A binder for this site on the RNA-binding protein Hfq, from Acidobacteriota, had to meet several kinds of chemistry at once. The surface was built largely of β-strands bearing leucine and phenylalanine side chains, bordered by polar and charged groups that are costly to take out of water without a partner.

The target sequence was: MEGESRNLQNDFFNAARKARSVVTVFLSNGKKLTGRVKSFDKFTVLLEGHQGELLVFKHAVSTVSPNSAAGRSEAAARPAAATVDG

The starting design, a minibinder of 75 residues, was: SDEAVEEVFRSALRLAKGSGNPEPEREVRRIFRIFRRAAAEGPVVPVLRIRYLPSSVLIEVEIDGDTIEIEFALN

In silico complex, binder last:
Amino acid sequence: MEGESRNLQNDFFNAARKARSVVTVFLSNGKKLTGRVKSFDKFTVLLEGHQGELLVFKHAVSTVSPNSAAGRSEAAARPAAATVDG
Amino acid sequence: SDEAVEEVFRSALRLAKGSGNPEPEREVRRIFRIFRRAAAEGPVVPVLRIRYLPSSVLIEVEIDGDTIEIEFALN
Repeated sequence: MEGESRNLQNDFFNAARKARSVVTVFLSNGKKLTGRVKSFDKFTVLLEGHQGELLVFKHAVSTVSPNSAAGRSEAAARPAAATVDG
Repeated sequence: SDEAVEEVFRSALRLAKGSGNPEPEREVRRIFRIFRRAAAEGPVVPVLRIRYLPSSVLIEVEIDGDTIEIEFALN
């Protein structure tokens, strides 16, 4: 049931938007985007980052994670971000 | 439908209309069409970026490393 997986992702985006926290969005092409969740709906996410606002489709999102204030100071654990840091 | 995309599109279009020139509005429509079409066509992952500069707006779409961009003045 795709609703279950999508609900968890939506719960994450909604919580991040309310908290005004910075998140990291990993795209299916290996690219990584960083920004605050400004808005989202059924199909898309709007992030506000240091280089402006970013719009991506949710179906292209592989993984989302909290971006702690240090910007993943322990990136060595999952350094896939090191090649696509934003 | 893509309501967040539509909201961003409408906002960008409003800014382009405020430029006082008809070309920016046409360019905004074109770049969003490119963004939506790329997202619909398959494995590519388009990313649209909007930057607010001191006197202009820059909109970029990145598709597989290629960037298509427009810039128009704000007044």

Nothing was tested at the bench; all structures and effects on binding were a model's predictions. Each design was made from the current lead and compared with it. Below, residues of the target are marked as belonging to Hfq, and all others are the binder's.

The first design placed histidine in place of Glu3, tyrosine in place of Val8 and asparagine in place of Arg51. When the binder carried these, its predicted affinity fell sharply. In the first helix, Glu3 had made a backbone hydrogen bond to Hfq Asp41 and Val8 had rested against Hfq Leu46 and Leu55, while Arg51, on the first strand, had met Hfq Gln51. The variant could not be placed reliably, and no single substitution could be blamed.

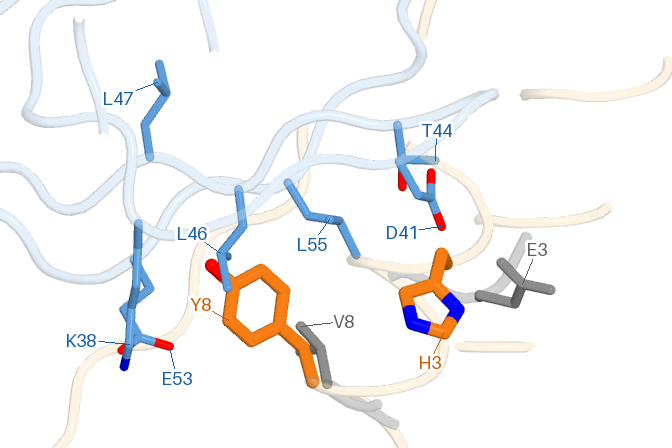
Tyrosine in place of Val8 and histidine in place of Glu3, overlaid on the earlier pose, with old side chains gray, new ones orange and Hfq residues, including Asp41, Leu46 and Leu55, blue. Throughout, dashed lines are the polar contacts of just the one model drawn; the text counts only contacts that most of the models share.

Leucine in place of Ala39 was predicted to hurt binding severely. This alanine in the second helix had lain against Hfq Phe57, and with leucine no dependable complex emerged. The larger side chain may have disturbed the helix's close approach to the ring.

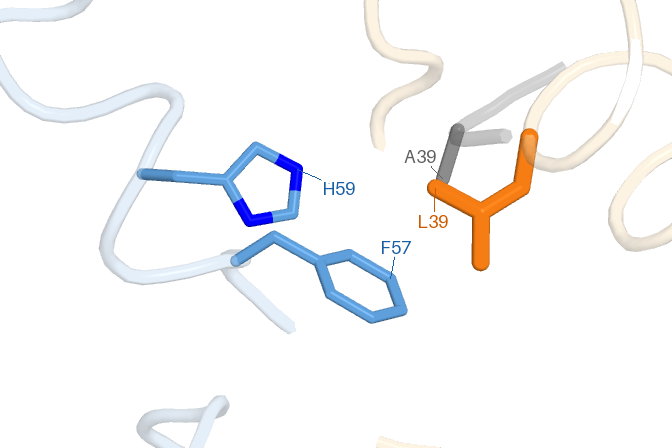
Leucine in place of Ala39, beside Hfq Phe57 and His59.

With isoleucine in place of Val8, modelled recognition of the target was far poorer than in the current lead. Valine's packing against Hfq Leu46 and Leu55 gave way to an uncertain binding mode. Since isoleucine is also nonpolar and β-branched, and only one carbon larger, the position appeared sensitive to size.

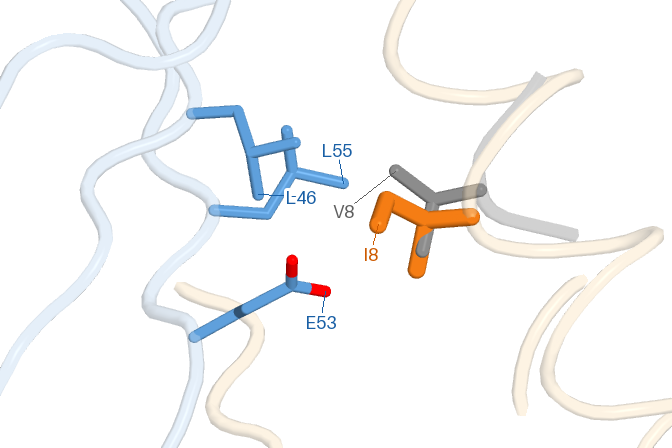
Isoleucine in place of Val8, beside Hfq Leu46 and Leu55.

When the binder carried threonine in place of Phe32, isoleucine in place of Val45 and glutamate in place of Val47, its computed affinity dropped steeply. Val45, in a loop, had contacted Hfq Leu27, Asn29 and Ala60, whereas Phe32 and Val47 had only grazed nonpolar residues on the target's strands. A charge beside that patch may have been unfavorable, but the variant's position was too uncertain to tell.

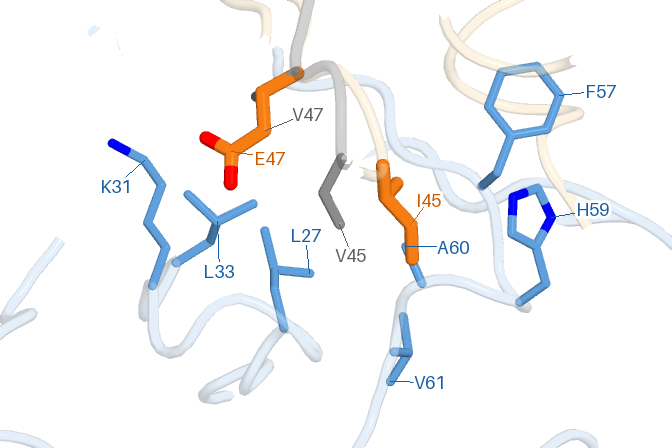
Isoleucine in place of Val45 and glutamate in place of Val47, overlaid near Hfq Leu27, Leu33 and Ala60.

Glutamine in place of Leu48, leucine in place of Ile50 and threonine in place of Arg51 together did great harm to predicted binding. Leu48 and Ile50 had paired, backbone to backbone, with Hfq Leu55 and Glu53, joining the binder's first strand to the target's sheet. No reliable arrangement remained. Such bonds do not involve side chains directly, but a polar glutamine could have weakened the accompanying packing against Hfq Leu55.

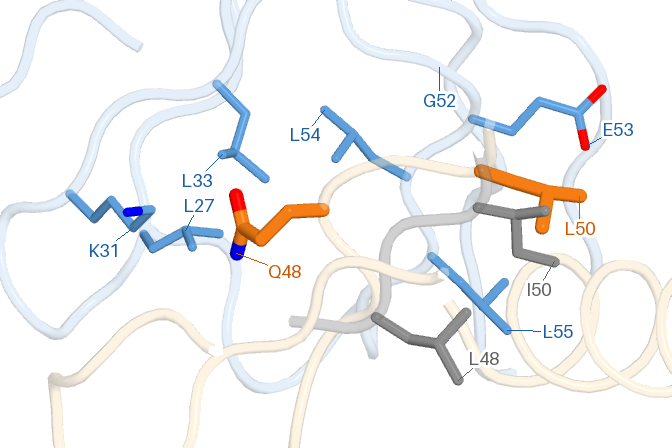
Glutamine in place of Leu48 and leucine in place of Ile50, overlaid near Hfq Glu53 and Leu55.

In the design with tyrosine in place of Asp2, lysine in place of both Glu3 and Val45, and glutamine in place of Phe35, predicted recognition was much poorer. Phe35 had covered Hfq Leu55 and Phe57. Making both it and Val45 polar plausibly removed two nonpolar contacts, although there was no trustworthy complex to inspect.

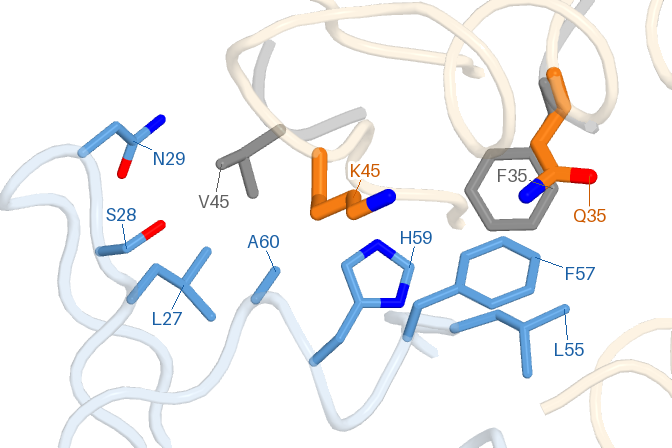
Lysine in place of Val45 and glutamine in place of Phe35, overlaid near Hfq Leu27, Leu55 and Phe57.

Given only tyrosine in place of Val8, the binder was expected to lose much of its affinity. It again lacked a well-defined position, so this substitution could by itself have accounted for the first design's result. As with isoleucine, the space beside Hfq Leu46 and Leu55 seemed too small.

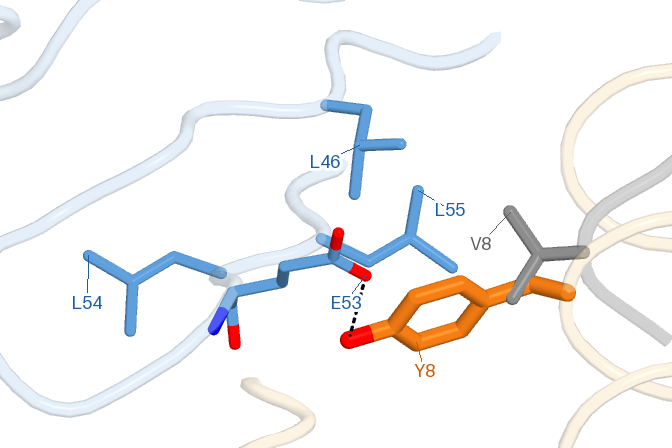
Tyrosine in place of Val8, beside Hfq Leu46 and Leu55.

The combination of alanine in place of Glu3, arginine in place of Val5, phenylalanine in place of Tyr52 and lysine in place of Glu62 badly hurt modelled binding. Val5 had sat against Hfq Thr44 and Leu55, and Glu62, on the second strand, had formed a salt bridge with Hfq Lys31. Crowding by arginine and repulsion between lysines were both possible, but the complex was left unresolved.

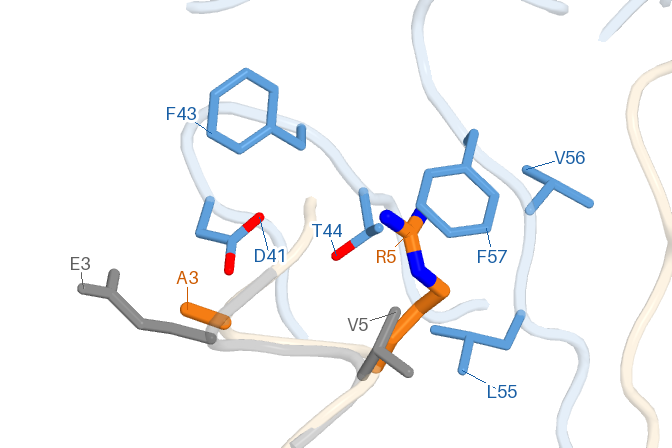
Arginine in place of Val5 and alanine in place of Glu3, overlaid near Hfq Asp41, Thr44 and Leu55.

With histidine in place of Arg51, computed recognition fell far below that of the current lead, still the starting design. Arginine had lain along Hfq Gln51, which the shorter histidine might not reach. That one contact hardly explained why the whole binder could no longer be placed with confidence.

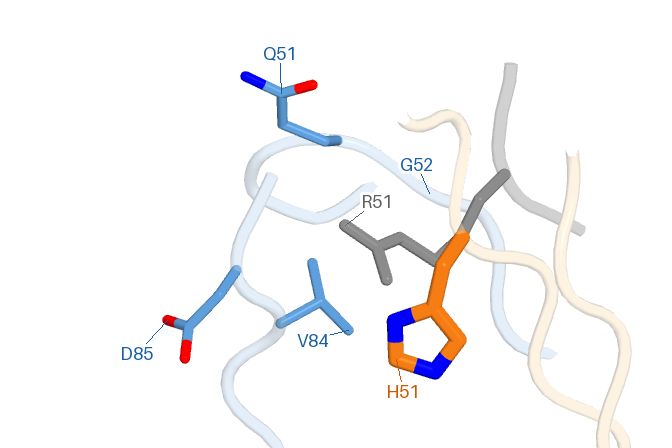
Histidine in place of Arg51, beside Hfq Gln51 and Gly52.

When the binder carried serine in place of Asp2, isoleucine in place of Leu58 and valine in place of Thr67, its predicted affinity rose. Asp2 had only brushed Hfq Asp41 and Phe43, whereas serine formed hydrogen bonds with Hfq Asp41 and Thr44. Exchanging a like charge for a hydroxyl was the likeliest explanation, though the other two substitutions, neither in lasting contact with the target, could have acted through the fold. This design became the current lead.

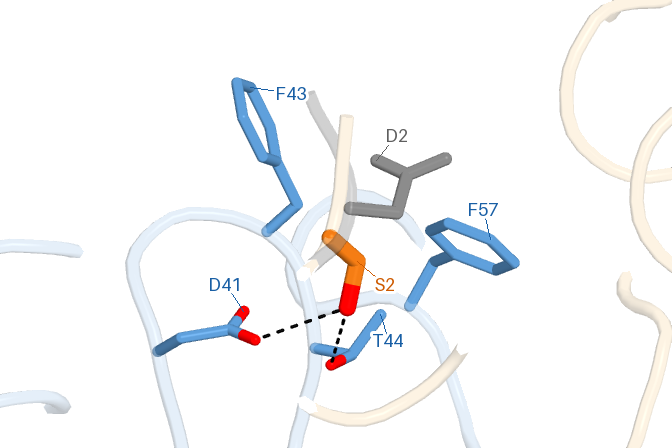
Serine in place of Asp2, beside Hfq Asp41, Phe43 and Thr44.

Phenylalanine in place of Val5, leucine in place of Arg49 and histidine in place of Ile50 were together predicted to weaken binding greatly. In the current lead, Arg49 had contacted Hfq Gln51 and Leu54, and Ile50 had both paired with and leaned on Hfq Glu53. Helix and strand were altered at once, and without a credible complex their effects could not be separated.

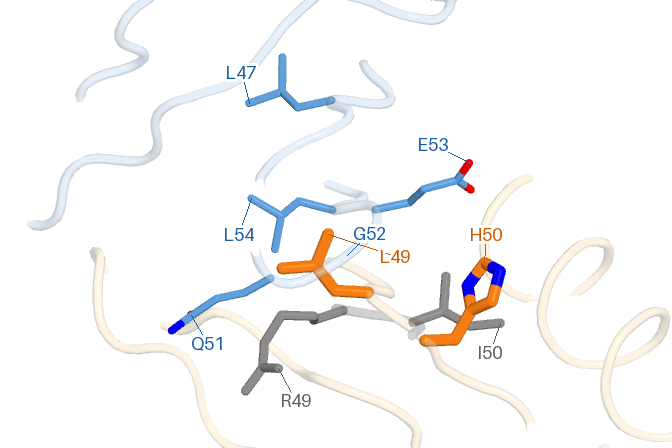
Leucine in place of Arg49 and histidine in place of Ile50, overlaid near Hfq Gln51, Glu53 and Leu54.

In the design with threonine in place of Val8, phenylalanine in place of Ala39, isoleucine in place of Val45 and lysine in place of Arg51, modelled recognition was far poorer. Thr8 kept Hfq Leu55 but lost Hfq Leu46, Ile45 exchanged Hfq Leu27 for Hfq Ser28, Lys51 scarcely reached Hfq Gln51, and Ile50 stopped packing against Hfq Glu53. Phe39 lay against Hfq Phe57 and His59 but lacked alanine's backbone hydrogen bond to the latter. The added packing, including that of Pro46 against Hfq Phe57, apparently did not repay these losses.

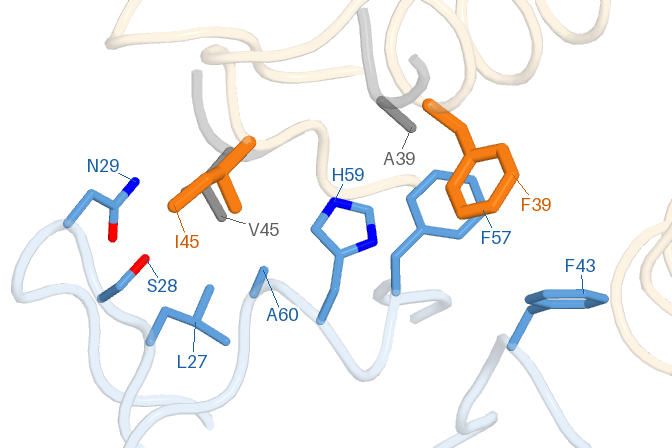
Isoleucine in place of Val45 and phenylalanine in place of Ala39, beside Hfq Ser28, Phe57 and His59.

Given valine in place of Ala4, the binder gained predicted affinity. Valine kept the backbone hydrogen bond to Hfq Asp41 and added packing against Hfq Ser39, Phe40, Asp41, Thr44 and Leu46. Its two extra carbons probably filled space that alanine had left empty, outweighing the loss of packing between Ile50 and Hfq Glu53. The substitution was carried forward in the current lead.

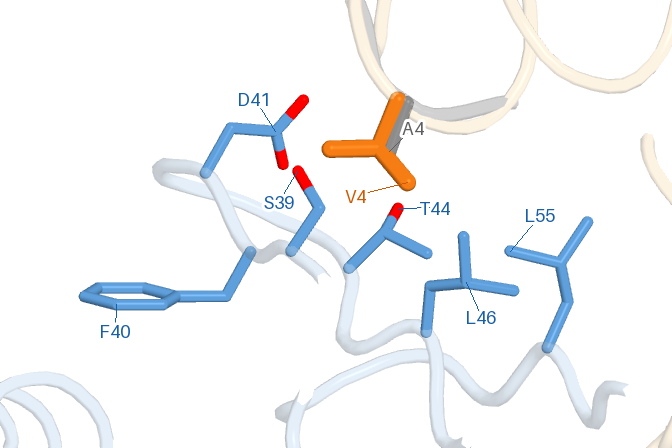
Valine in place of Ala4, beside Hfq Ser39, Phe40 and Asp41.

Alanine in place of Ser2, glutamate in place of Phe32, isoleucine in place of Val45 and lysine in place of Val47 jointly hurt computed binding by a wide margin. Alanine had no hydroxyl to offer Hfq Asp41 and Thr44, and charges arrived where Phe32 had skimmed Hfq Leu55 and Val47 had met Hfq Leu33. Any of these might have explained why no convincing complex formed.

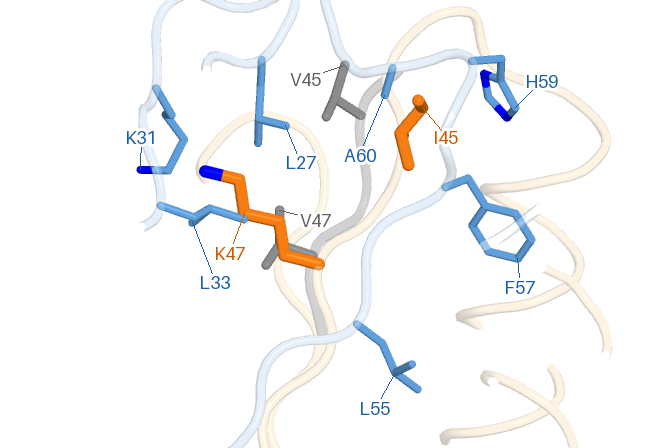
Isoleucine in place of Val45 and lysine in place of Val47, overlaid near Hfq Leu27, Lys31 and Leu33.

With proline in place of both Glu3 and Gly42, alanine in place of Val5 and glycine in place of Ala39, predicted recognition improved over the current lead. Pro3 traded a backbone hydrogen bond for packing against Hfq Asp41, and Pro42 gave its loop a new contact with Hfq His59. Gly39 kept its backbone bond to that histidine but left Hfq Phe57, which Pro46 now met, and Val47 gained Hfq Val56. Ala5 made only faint contacts, and Val4 lost Hfq Thr44 and Leu46. Stiffening by proline and removal of another carboxylate near Hfq Asp41 may have helped, but no substitution was isolated. All four passed into the current lead.

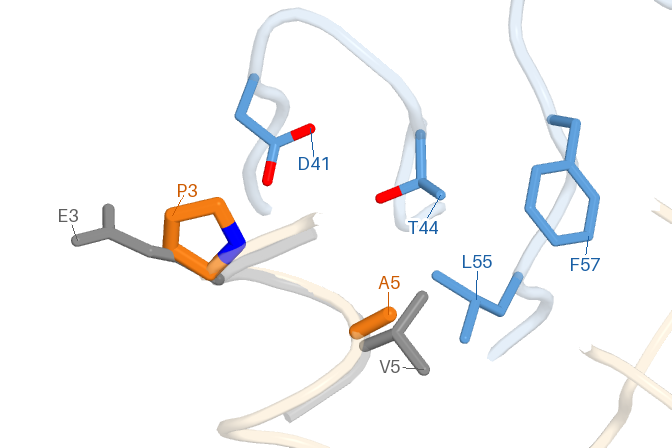
Alanine in place of Val5 and proline in place of Glu3, beside Hfq Asp41, Thr44 and Leu55.

When the binder carried isoleucine in place of both Val4 and Arg51, glutamate in place of Arg36 and alanine in place of Val47, its expected affinity fell heavily. Val4 had fitted against Hfq Ser39, Phe40 and Asp41, and Val47 against Hfq Lys31, Leu33 and Val56. Overfilling one site and underfilling the other was a possible cause, although the variant's placement was unreliable.

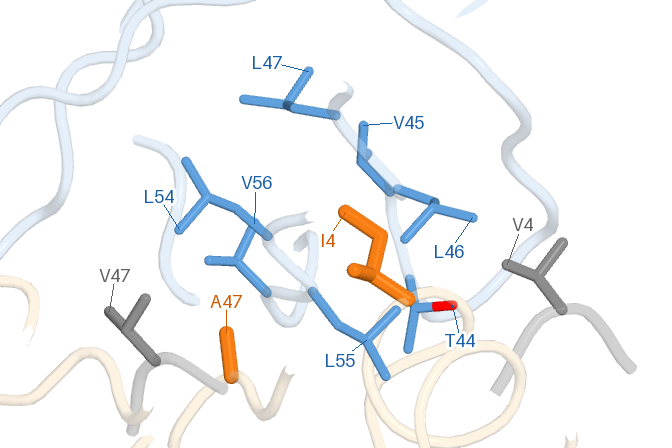
Isoleucine in place of Val4 and alanine in place of Val47, overlaid near Hfq Thr44, Leu46 and Val56.

Alanine in place of Ser2, histidine in place of Phe35 and valine in place of Arg51 were together very damaging to predicted binding. They removed the hydroxyl near Hfq Asp41, put a more polar ring where phenylalanine had covered Hfq Leu55 and Phe57, and shortened the side chain facing Hfq Gln51. No clear binding mode survived, and the share of each remained unknown.

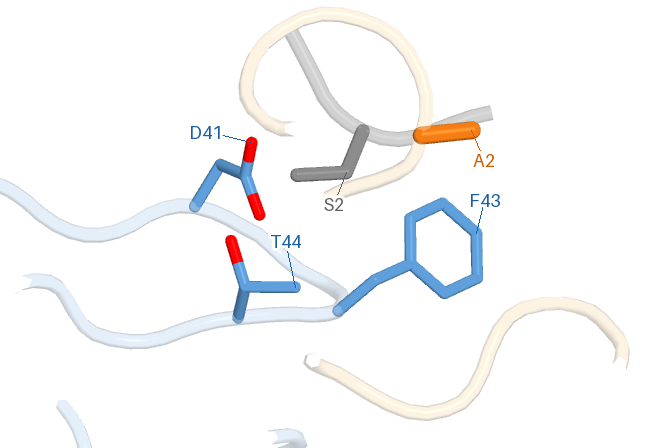
Alanine in place of Ser2, overlaid near Hfq Asp41, Phe43 and Thr44.

In the design with histidine in place of Arg36, isoleucine in place of Leu48 and tryptophan in place of Arg49, computed recognition was much poorer than in the current lead. Ile48 kept its pairing with Hfq Leu55 and, like Val45 and the backbone of Pro46, made a new contact with Hfq Phe57. Trp49 kept Hfq Leu54 while exchanging Hfq Gln51 for Hfq Leu33, and His36 had no consistent partner. However, Phe35 lost Hfq Leu55, Gly39 its bond to Hfq His59, and Val45 its contact with Hfq Leu27, suggesting that the gains came at the expense of the wider fit.

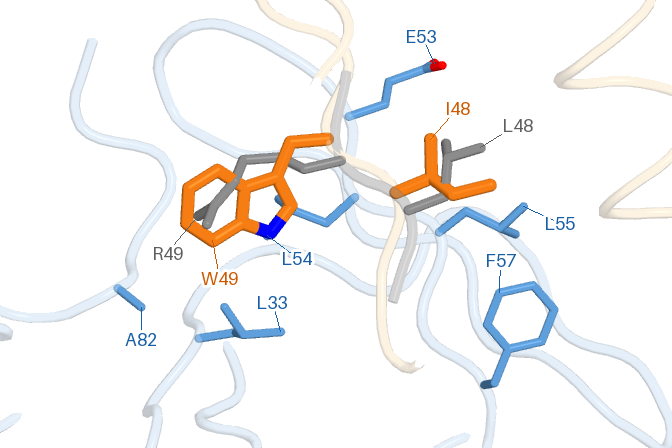
Isoleucine in place of Leu48 and tryptophan in place of Arg49, with the earlier binder overlaid, beside Hfq Leu33, Leu54 and Leu55.

Given phenylalanine in place of Pro3, proline in place of both Ala5 and Leu48, and glutamate in place of Phe35, the binder suffered a large fall in predicted affinity. Proline lacks the amide hydrogen used in strand pairing, so it probably disrupted the link to Hfq Leu55, while glutamate brought charge to a nonpolar patch. Neither inference could be checked, as the complex was poorly defined.

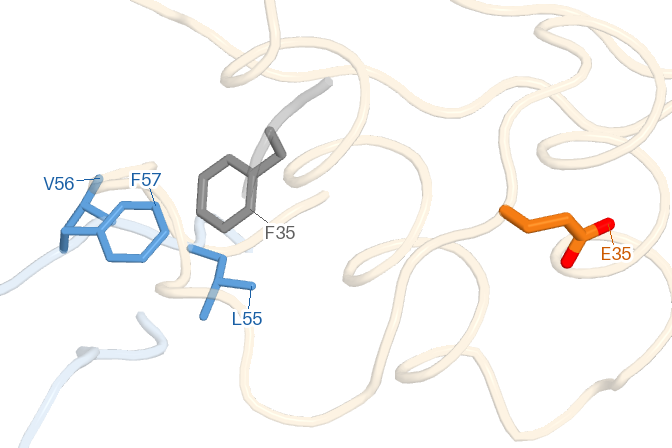
Glutamate in place of Phe35, overlaid near Hfq Leu55, Val56 and Phe57.

The best design overall was therefore the fifteenth, which differed from the start by Ser2, Pro3, Val4, Ala5, Gly39, Pro42, Ile58 and Val67. Its interface was modelled with confidence, and it was predicted to bind far better than the starting design.

Its sequence was: SSPVAEEVFRSALRLAKGSGNPEPEREVRRIFRIFRRAGAEPPVVPVLRIRYLPSSVIIEVEIDGDVIEIEFALN

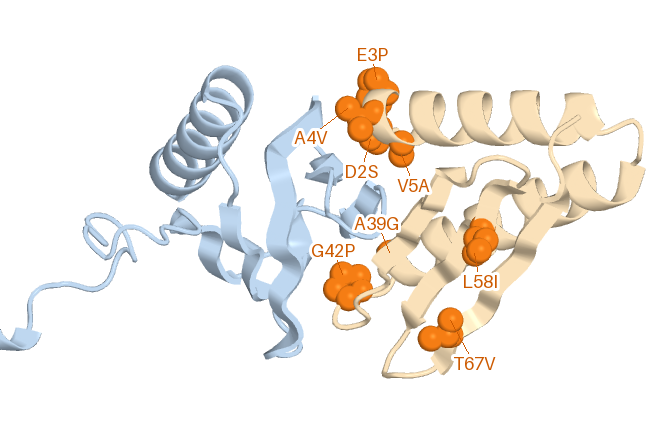
The whole final complex, with Hfq pale blue, the binder pale orange and the side chains that differ from the start as orange spheres.

The predictions favored a binder that extended the target's sheet, with Leu48 and Ile50 pairing with Hfq Leu55 and Glu53, and that surrounded this junction with closely fitted nonpolar groups. These were valine at position 8 against Hfq Leu46 and Leu55, phenylalanine at 35 over Hfq Leu55 and Phe57, and valines at 45 and 47 toward Hfq Leu27 and Leu33. Near Hfq Asp41 they favored a compact, uncharged segment, with a hydroxyl at position 2, proline at 3 and valine at 4. Near Hfq His59 they favored a very small residue at 39 and proline at 42, although of all the gains only Val4 was tested alone. At the polar rim, Arg49 and Arg51 lay against Hfq Gln51, and Glu62 paired with Hfq Lys31.

The predictions argued most directly against enlarging Val8, putting leucine at position 39 and exchanging Arg51 for histidine. On the weaker evidence of combined substitutions, they also disfavored polar or charged side chains at positions 35, 45 and 47, charge reversal at 62, and replacement of Leu48 in the pairing strand.